# Design review: a minibinder for a Sulfitobacter N-acetyltransferase

A leucine on a surface loop marks this site on the RimJ/RimL family N-acetyltransferase from Sulfitobacter. The site also takes in a helix bearing acidic side chains and a patch of strands. The binder is a helical protein of 67 residues.

Target sequence: MTFTLQTDRLVLRPFCSADSPWVAEALQDVDVAQWIPLLPYPYGIDDGRAFVELQAGPQADALAVIHGETPVGCITKATELGYWFHKSAWGQGFATEAARAVVAHHFNSADARMTSGYMIDNSRSQRVLSKLGFTPTETVERLSTAVGEMRTIQRMELSRANWVTHA

Starting binder: SEELRKRLRKELKEKMVKATAEAKEKGRSITFAGLMAVQPLLEEYPDESADIYFEIMKEIEEAAAAQ

Predicted structure:
């Protein structure tokens, strides 16, 4: 699949083998990894290669987020919205910008509700989802493998109707 | 329950040992393979399975480091 999306600053494109080193470099940082449930940790180059190989499969939904020529993060193009960003890329609105593009793309041709979630205490992700119009549903427990702790995840949903009024 | 934990320990160990042995033979990430092999169980039984998963993964990693 050669799907891409573009925003004012970003290109969202499929992963390729050249991405493995920067994925591993980004996810080795526990400040990033702790917010991703069930992530292999410590995260090394072999884990980055395994991730990229997984993205060659039929259920691939992750896109690399590129600013200029610099990879800065990952976002899913799916009914479930998920993302992570390199720590150096935080605080620049990239998550919100990328997510707006993915959500807009989804609702351009589909009525299915989108879902997402954030670990309680991840205020950056909470703010992104709130800005997009996601609203809370139930909570679930998930293991943060990076820190060896159970974390509470606030599940979230977004209807097309709410998206249209929020956009 | 104690019966659920006993069943989970057996199933997690069987799946993780198999997946990590295959990954080691192919020179691939043992941690990635072990986690992926049991991800549905960790999601279905998060409270019961988490400590068991870490115990087994530690054993597998120690055995791999020893050769």

All structures here are computed, and the effect of each replacement is inferred from those predictions, not measured.

## S to Y at position 29, A to F at position 50, F to W at position 54

The binder's loop residue S29 touches target D46 and hydrogen-bonds to target D47. On binder helix 3, A50 and F54 meet target L143, with F54 also reaching T145 and G148. With these replacements, the binder is predicted to bind far less avidly. No reliable pose emerges. Crowding is plausible, since every side chain grows.

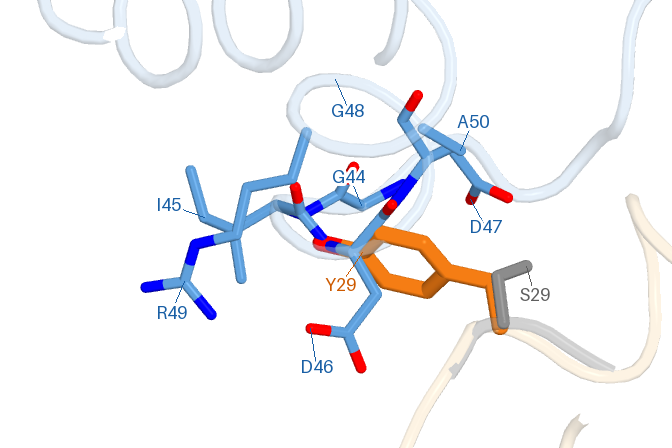
S to Y at position 29, overlaid on the earlier pose, with the old side chain gray, the new one orange and target residues, including D46 and D47, blue. Each close-up shows one of several predicted models, with close polar atoms joined by dashes; the text goes by what most predictions agree on, which may be fewer bonds.

## F to M at position 32, A to W at position 50

F32, on binder helix 2, lies against target P40, D47, A50 and F51, while binder A50 meets target L143. The change seems to hurt predicted binding badly. The binder's placement becomes uncertain, perhaps through the lost ring, the added bulk or both.

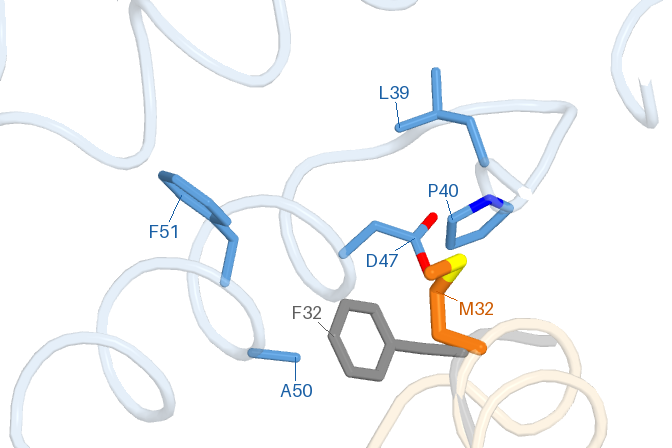
F to M at position 32, overlaid on the earlier pose near target P40 and F51.

## T to K at position 31

T31, on binder helix 2, rests on target P40. Lysine here greatly strengthens predicted binding and is carried forward. K31 lies against target Y41, hydrogen-bonds to the backbone of target P42 and forms a salt bridge with target D47, while binder F32 gains target L54. The long, positive side chain probably reaches acceptors that threonine cannot.

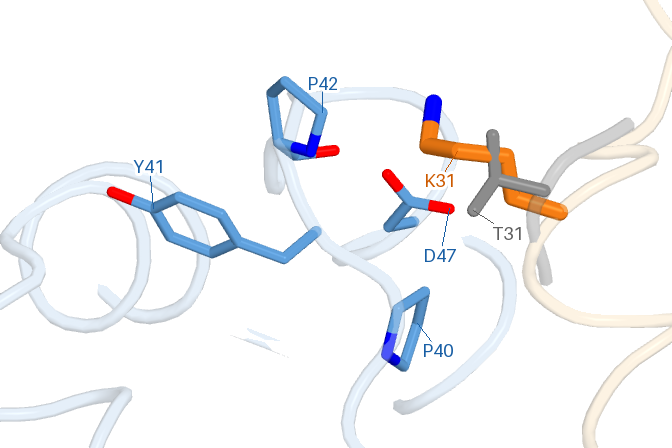
T to K at position 31, with target P40, Y41, P42 and D47.

## Q to R at position 39, F to L at position 54

Q39, on binder helix 2, touches the target's loop leucine, L38, and binder F54 covers target L143, T145 and G148. With both replaced, the best design so far is expected to be outperformed, so both stay. R39 adds a hydrogen bond to the L38 backbone. Binder L54 keeps L143 and G148, and binder Y53 joins it on L143, though binder P46 leaves target M150. Either the new bond or a better fit on the strands could be responsible.

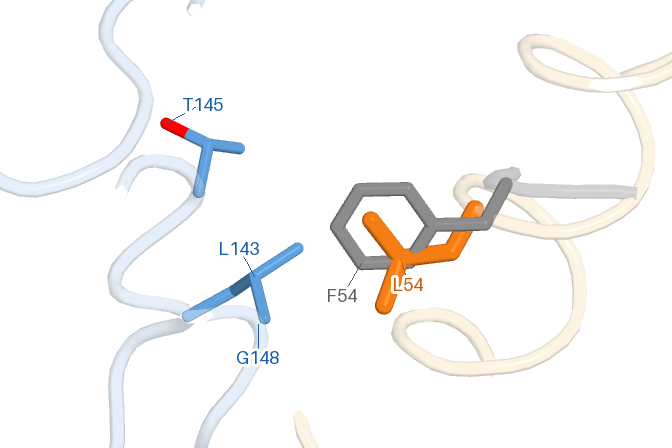
F to L at position 54, with target L143, T145 and G148.

## R to K at position 39, E to I at position 43, D to P at position 47

Binder R39 bonds to target L38, binder E43 touches target L38 and R142, and binder D47 grazes target E141 and M150. Here the replacements keep modelled binding about steady and are not adopted. The packing survives without the hydrogen bonds at positions 39 and 43, suggesting that those bonds are dispensable or their loss is offset.

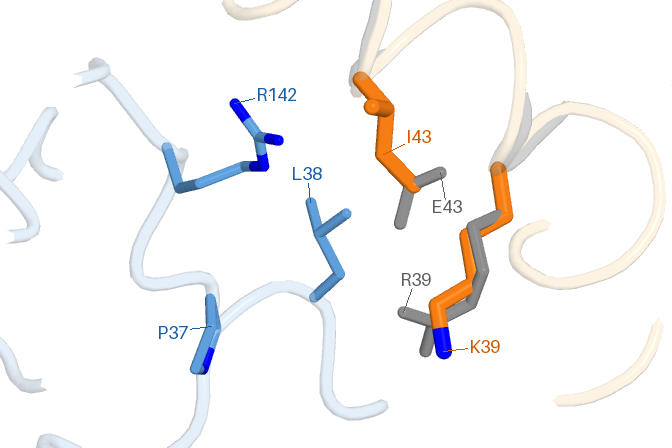
E to I at position 43 and R to K at position 39, with target L38 and R142.

## L to Y at position 54

Binder L54 sits on target L143 and G148. With tyrosine, the binder may well bind less avidly, the prediction suggests. Y54 keeps L143 and hydrogen-bonds to the backbone of target T145, but binder Y53 loses L143. The larger ring probably disturbs their shared packing.

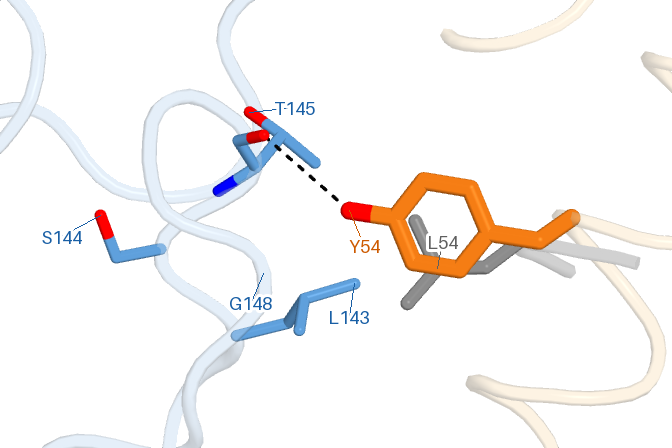
L to Y at position 54, with target L143, T145 and G148.

## R to Y at position 39, Y to L at position 53

Binder R39 holds target L38, and binder Y53 leans on target L143. This change seems to do considerable harm to predicted binding. Y39 touches L38 without the backbone bond, and L53 only brushes the target. Binder L35 and E43 also lose L38, so the grip on the loop appears to loosen broadly.

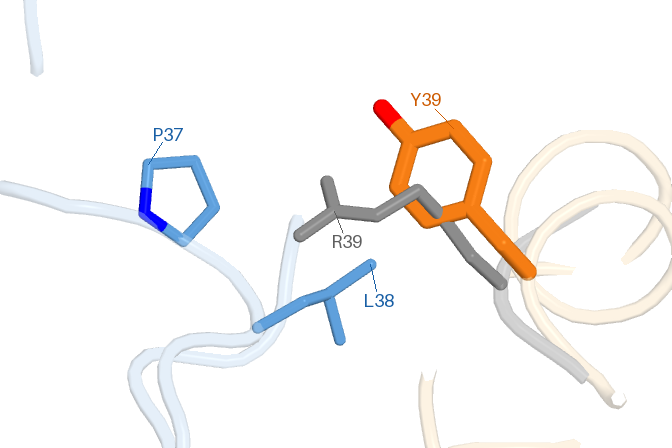
R to Y at position 39, with target P37 and L38.

## S to K at position 29, E to W at position 43, A to V at position 50

Binder S29 meets the target's paired aspartates, binder E43 its L38 and R142, and binder A50 its L143. Together the replacements sharply weaken computed binding. Without a dependable pose, contacts cannot say which enlargement is responsible.

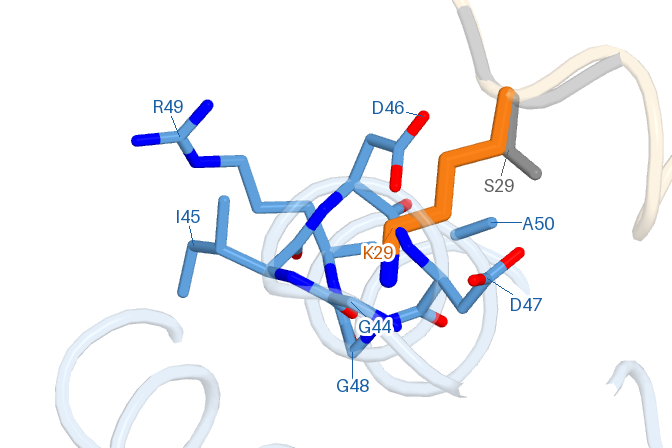
S to K at position 29, overlaid on the earlier pose near target D46 and D47.

## L to N at position 35

L35, on binder helix 2, spans target L38, L39 and P40. If asparagine goes in, the best design so far is expected to remain the better binder. N35 keeps P40 and hydrogen-bonds to the L38 backbone, which apparently does not repay the lost nonpolar packing.

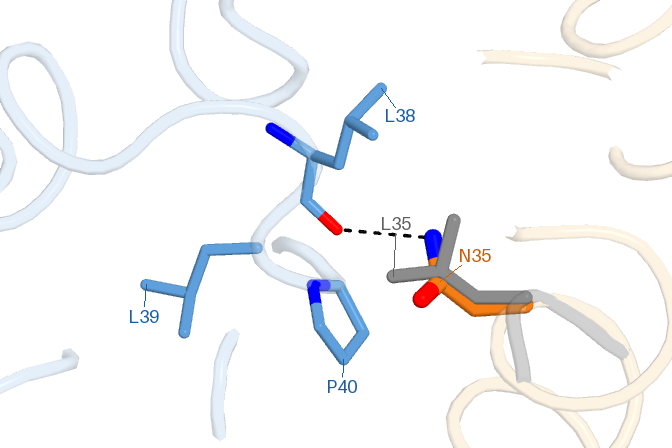
L to N at position 35, with target L38, L39 and P40.

## F to Y at position 32, E to D at position 43, P to K at position 46

Binder F32 nestles among target P40, A50, F51 and L54. Binder E43 touches target L38 and R142, and binder P46 touches target E141. Here the replacements lower predicted binding steeply. Y32 hydrogen-bonds to target Y43 but leaves F51 and L54, D43 pairs with R142, and K46 adds target M150. Binder S29 loses its packing on the aspartates. New polar contacts again seem a poor trade, though no replacement is isolated.

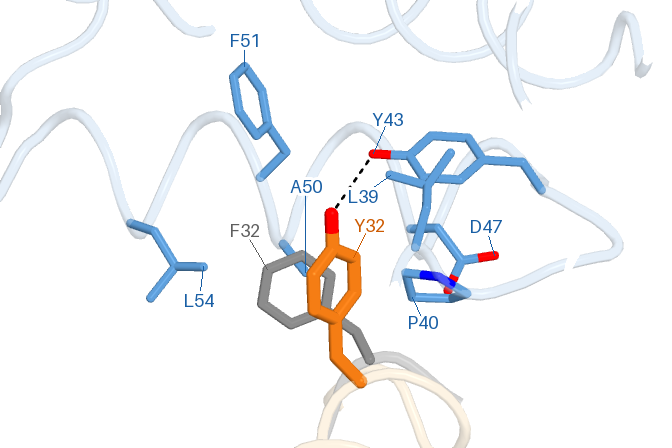
F to Y at position 32, with target P40, Y43, F51 and L54.

## S to H at position 29

Binder S29 tucks against target D46 and hydrogen-bonds to target D47. With histidine alone, the binder is predicted to bind far less avidly. It finds no convincing pose, which suggests that a ring cannot fit where the small hydroxyl does.

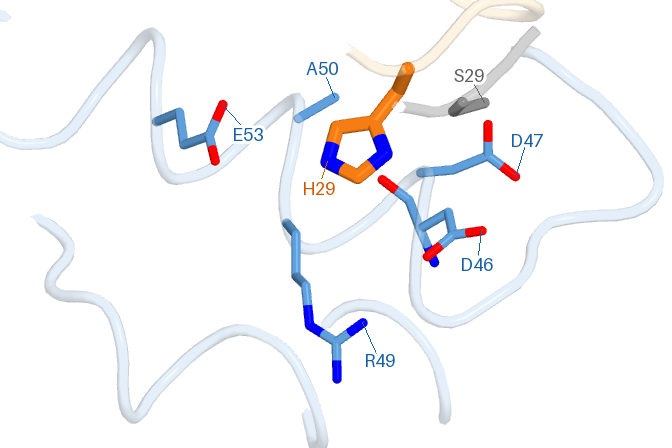
S to H at position 29, with target D46, D47 and A50.

## F to K at position 32, P to N at position 46

Binder F32 occupies the nonpolar patch around target F51, and binder P46 meets target E141. The change seems to hurt greatly in the prediction. The pose shifts: K32 bonds to target P42 and D47, N46 bonds to the E141 backbone, and binder K31 moves to target T145 and A146. The new lysine appears to take over K31's partners while abandoning F51.

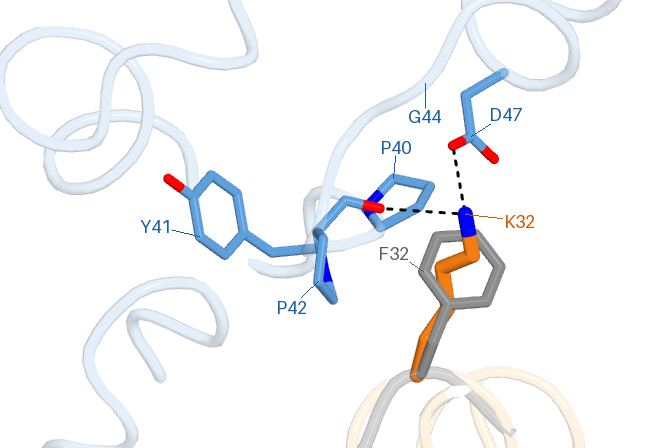
F to K at position 32, with the old binder overlaid on the new pose near target P42 and D47.

## S to R at position 29, D to I at position 47, A to F at position 50

Binder S29 bonds to target D47, the binder's own D47 skims target E141 and M150, and binder A50 meets target L143. This candidate has much weaker modelled binding. The binder shifts, putting R29 on target A50 and F50 on target T145 and G148, while I47 has no lasting partner. Bulk at the formerly small positions may force the move.

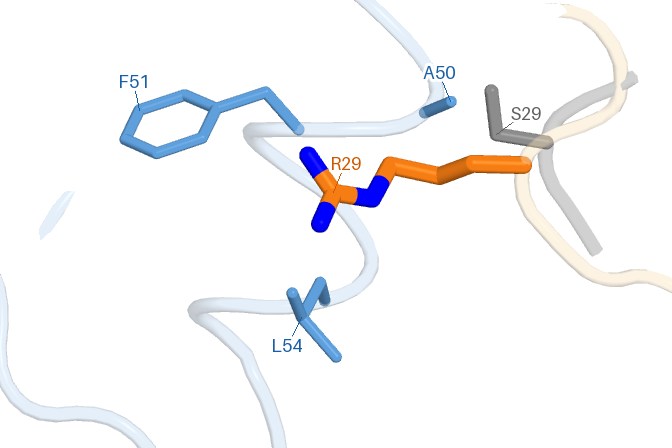
S to R at position 29, with the old binder overlaid on the new pose near target A50, F51 and L54.

## R to N at position 28, S to N at position 29, D to K at position 47

In the binder's loop, R28 forms a salt bridge with target E53 and S29 bonds to target D47. Binder D47 hardly reaches the strands. If these replacements go ahead, the best design so far is predicted to stay the better binder. N28 loses contact, N29 hydrogen-bonds to both target aspartates, and K47 pairs with target E141. Binder K31 loses target Y41, and binder F32 loses target F51. The losses around the loop probably outweigh the gains.

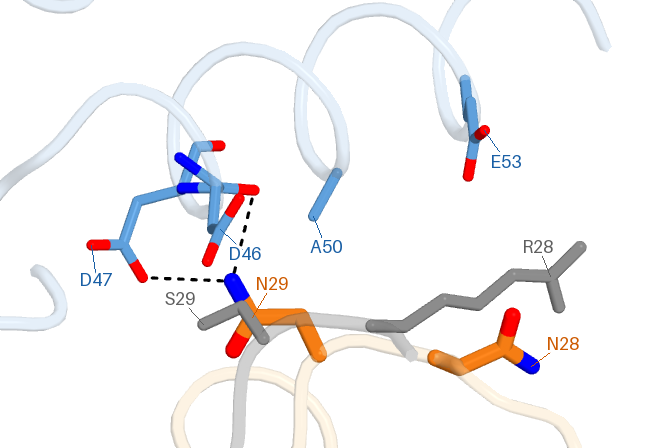
S to N at position 29 and R to N at position 28, with target D46, D47 and E53.

## S to H at position 29, L to K at position 35

Binder S29 sits at the target's aspartates, and binder L35 covers target L38 to P40. Here the pair lowers computed binding severely. No trustworthy pose remains. Histidine does as much alone, so the lysine's effect is unknown.

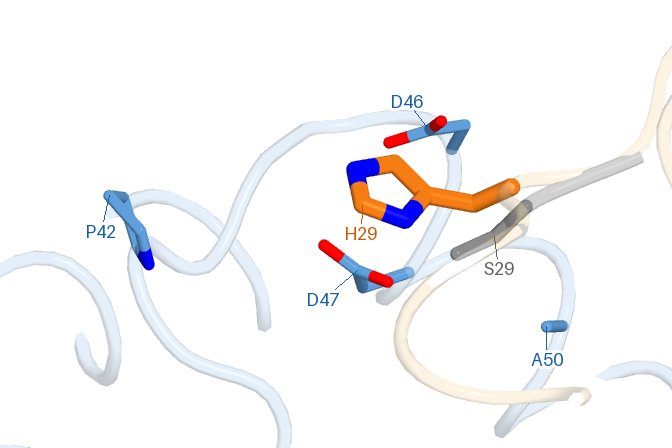
S to H at position 29, overlaid on the earlier pose near target D46 and D47.

## K to F at position 31, R to M at position 39

Binder K31 bonds to target P42 and D47, and binder R39 to target L38. With both replaced, the binder is expected to bind much less avidly. Its position is unresolved. Neither new side chain offers a charge or a hydrogen-bond donor, a likely cause given the earlier gain from K31.

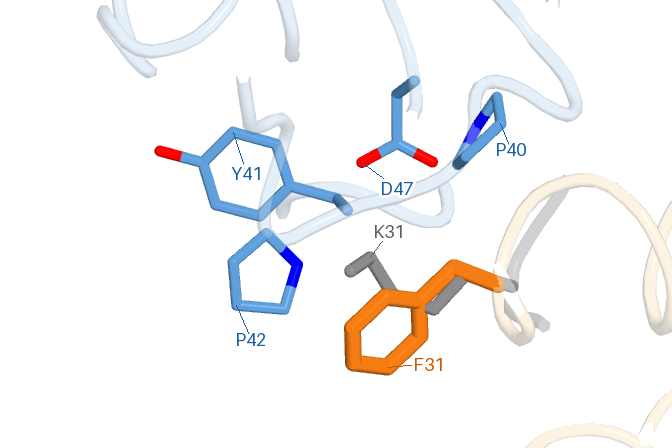
K to F at position 31, overlaid on the earlier pose near target Y41, P42 and D47.

## L to V at position 42, A to E at position 50, L to E at position 54

Binder L42 touches target L38, while binder A50 and L54 flank target L143. The change seems very damaging to predicted binding. No firm pose results. Carboxylates beside L143 are plausibly costly, though the shorter valine may contribute.

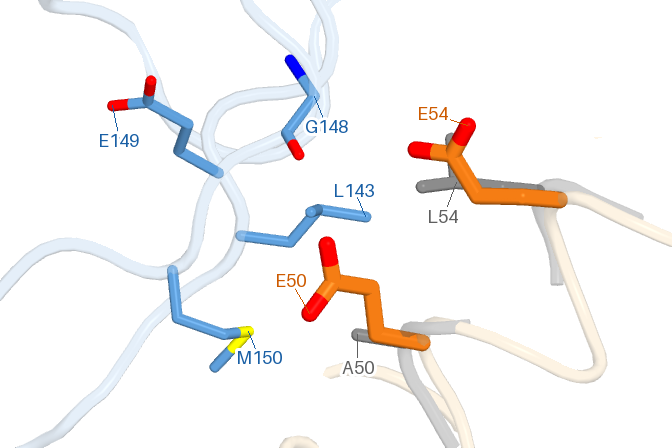
A to E at position 50 and L to E at position 54, overlaid on the earlier pose near target L143 and M150.

## T to A at position 20, D to K at position 47, E to R at position 61

T20 on binder helix 1 and E61 on helix 3 make no consistent target contact, and binder D47 only grazes target E141 and M150. These replacements strengthen predicted binding and are carried forward. K47 rests on E141, R61 reaches target P42, and binder K31 adds a salt bridge with target D46. A20 stays off the interface. A more positive binder may suit this acidic site, but no single replacement can be credited.

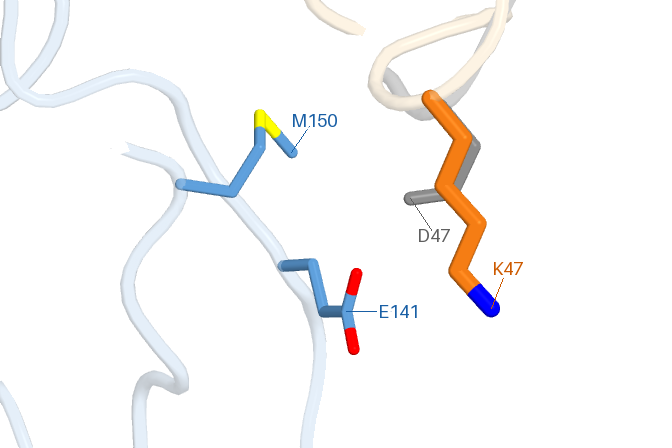
D to K at position 47, with target E141 and M150.

## A to M at position 50

Binder A50 now touches target L143 and M150. If methionine goes in, the best design so far is expected to remain the better binder. M50 keeps both partners and binder P46 gains target M150, so the contacts do not explain the decline. Space may simply be tight.

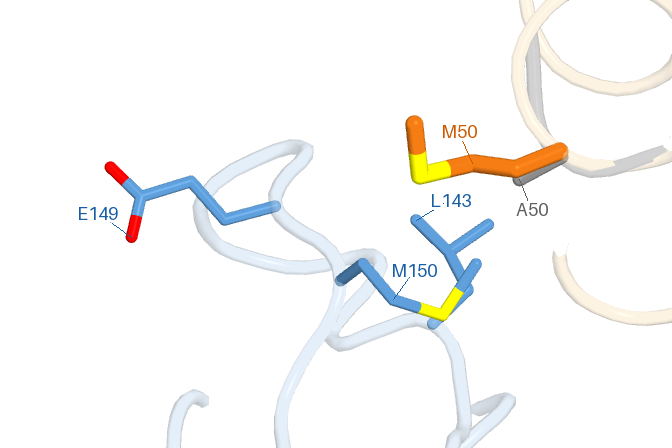
A to M at position 50, with target L143, E149 and M150.

## The resulting design

The best design overall carries T to A at position 20, T to K at position 31, Q to R at position 39, D to K at position 47, F to L at position 54 and E to R at position 61. It is predicted to bind far better than the start, with a confidently modelled interface.

Final binder: SEELRKRLRKELKEKMVKAAAEAKEKGRSIKFAGLMAVRPLLEEYPKESADIYLEIMKEIREAAAAQ

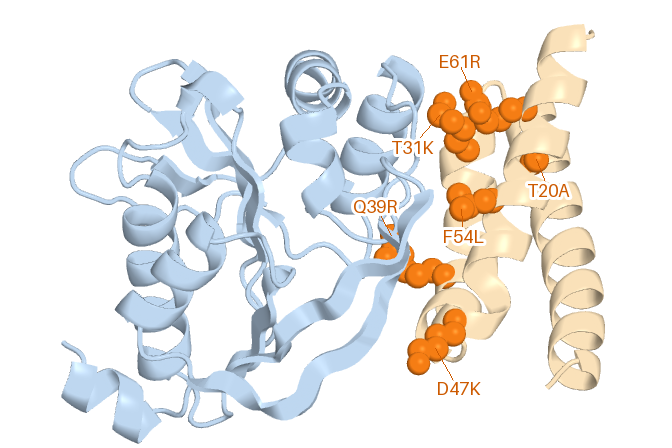
The final complex, with the target pale blue, the binder pale orange and the replaced side chains as orange spheres.

## What this target wants

At the target's acidic helix, the predictions favor lysine at binder position 31, the clearest individual gain, reaching target D46, D47 and the P42 backbone. Beside it they favor a small serine at 29, arginine at 28 facing target E53, and phenylalanine at 32 against target P40 and F51.

Around target L38, they favor nonpolar packing from binder L35, supported by R39, L42 and E43. Lysine at 39 and isoleucine at 43 appear tolerated in combination. At target L143, they favor alanine at binder position 50, tyrosine at 53 and leucine at 54. Positive residues at binder positions 47 and 61 may help, although the evidence for them, as for 28, 32, 42 and 53, comes only from combined replacements.

The predictions disfavor bulk at binder positions 29 and 50, tyrosine at 54, and trading nonpolar packing at 32 or 35 for a new hydrogen bond.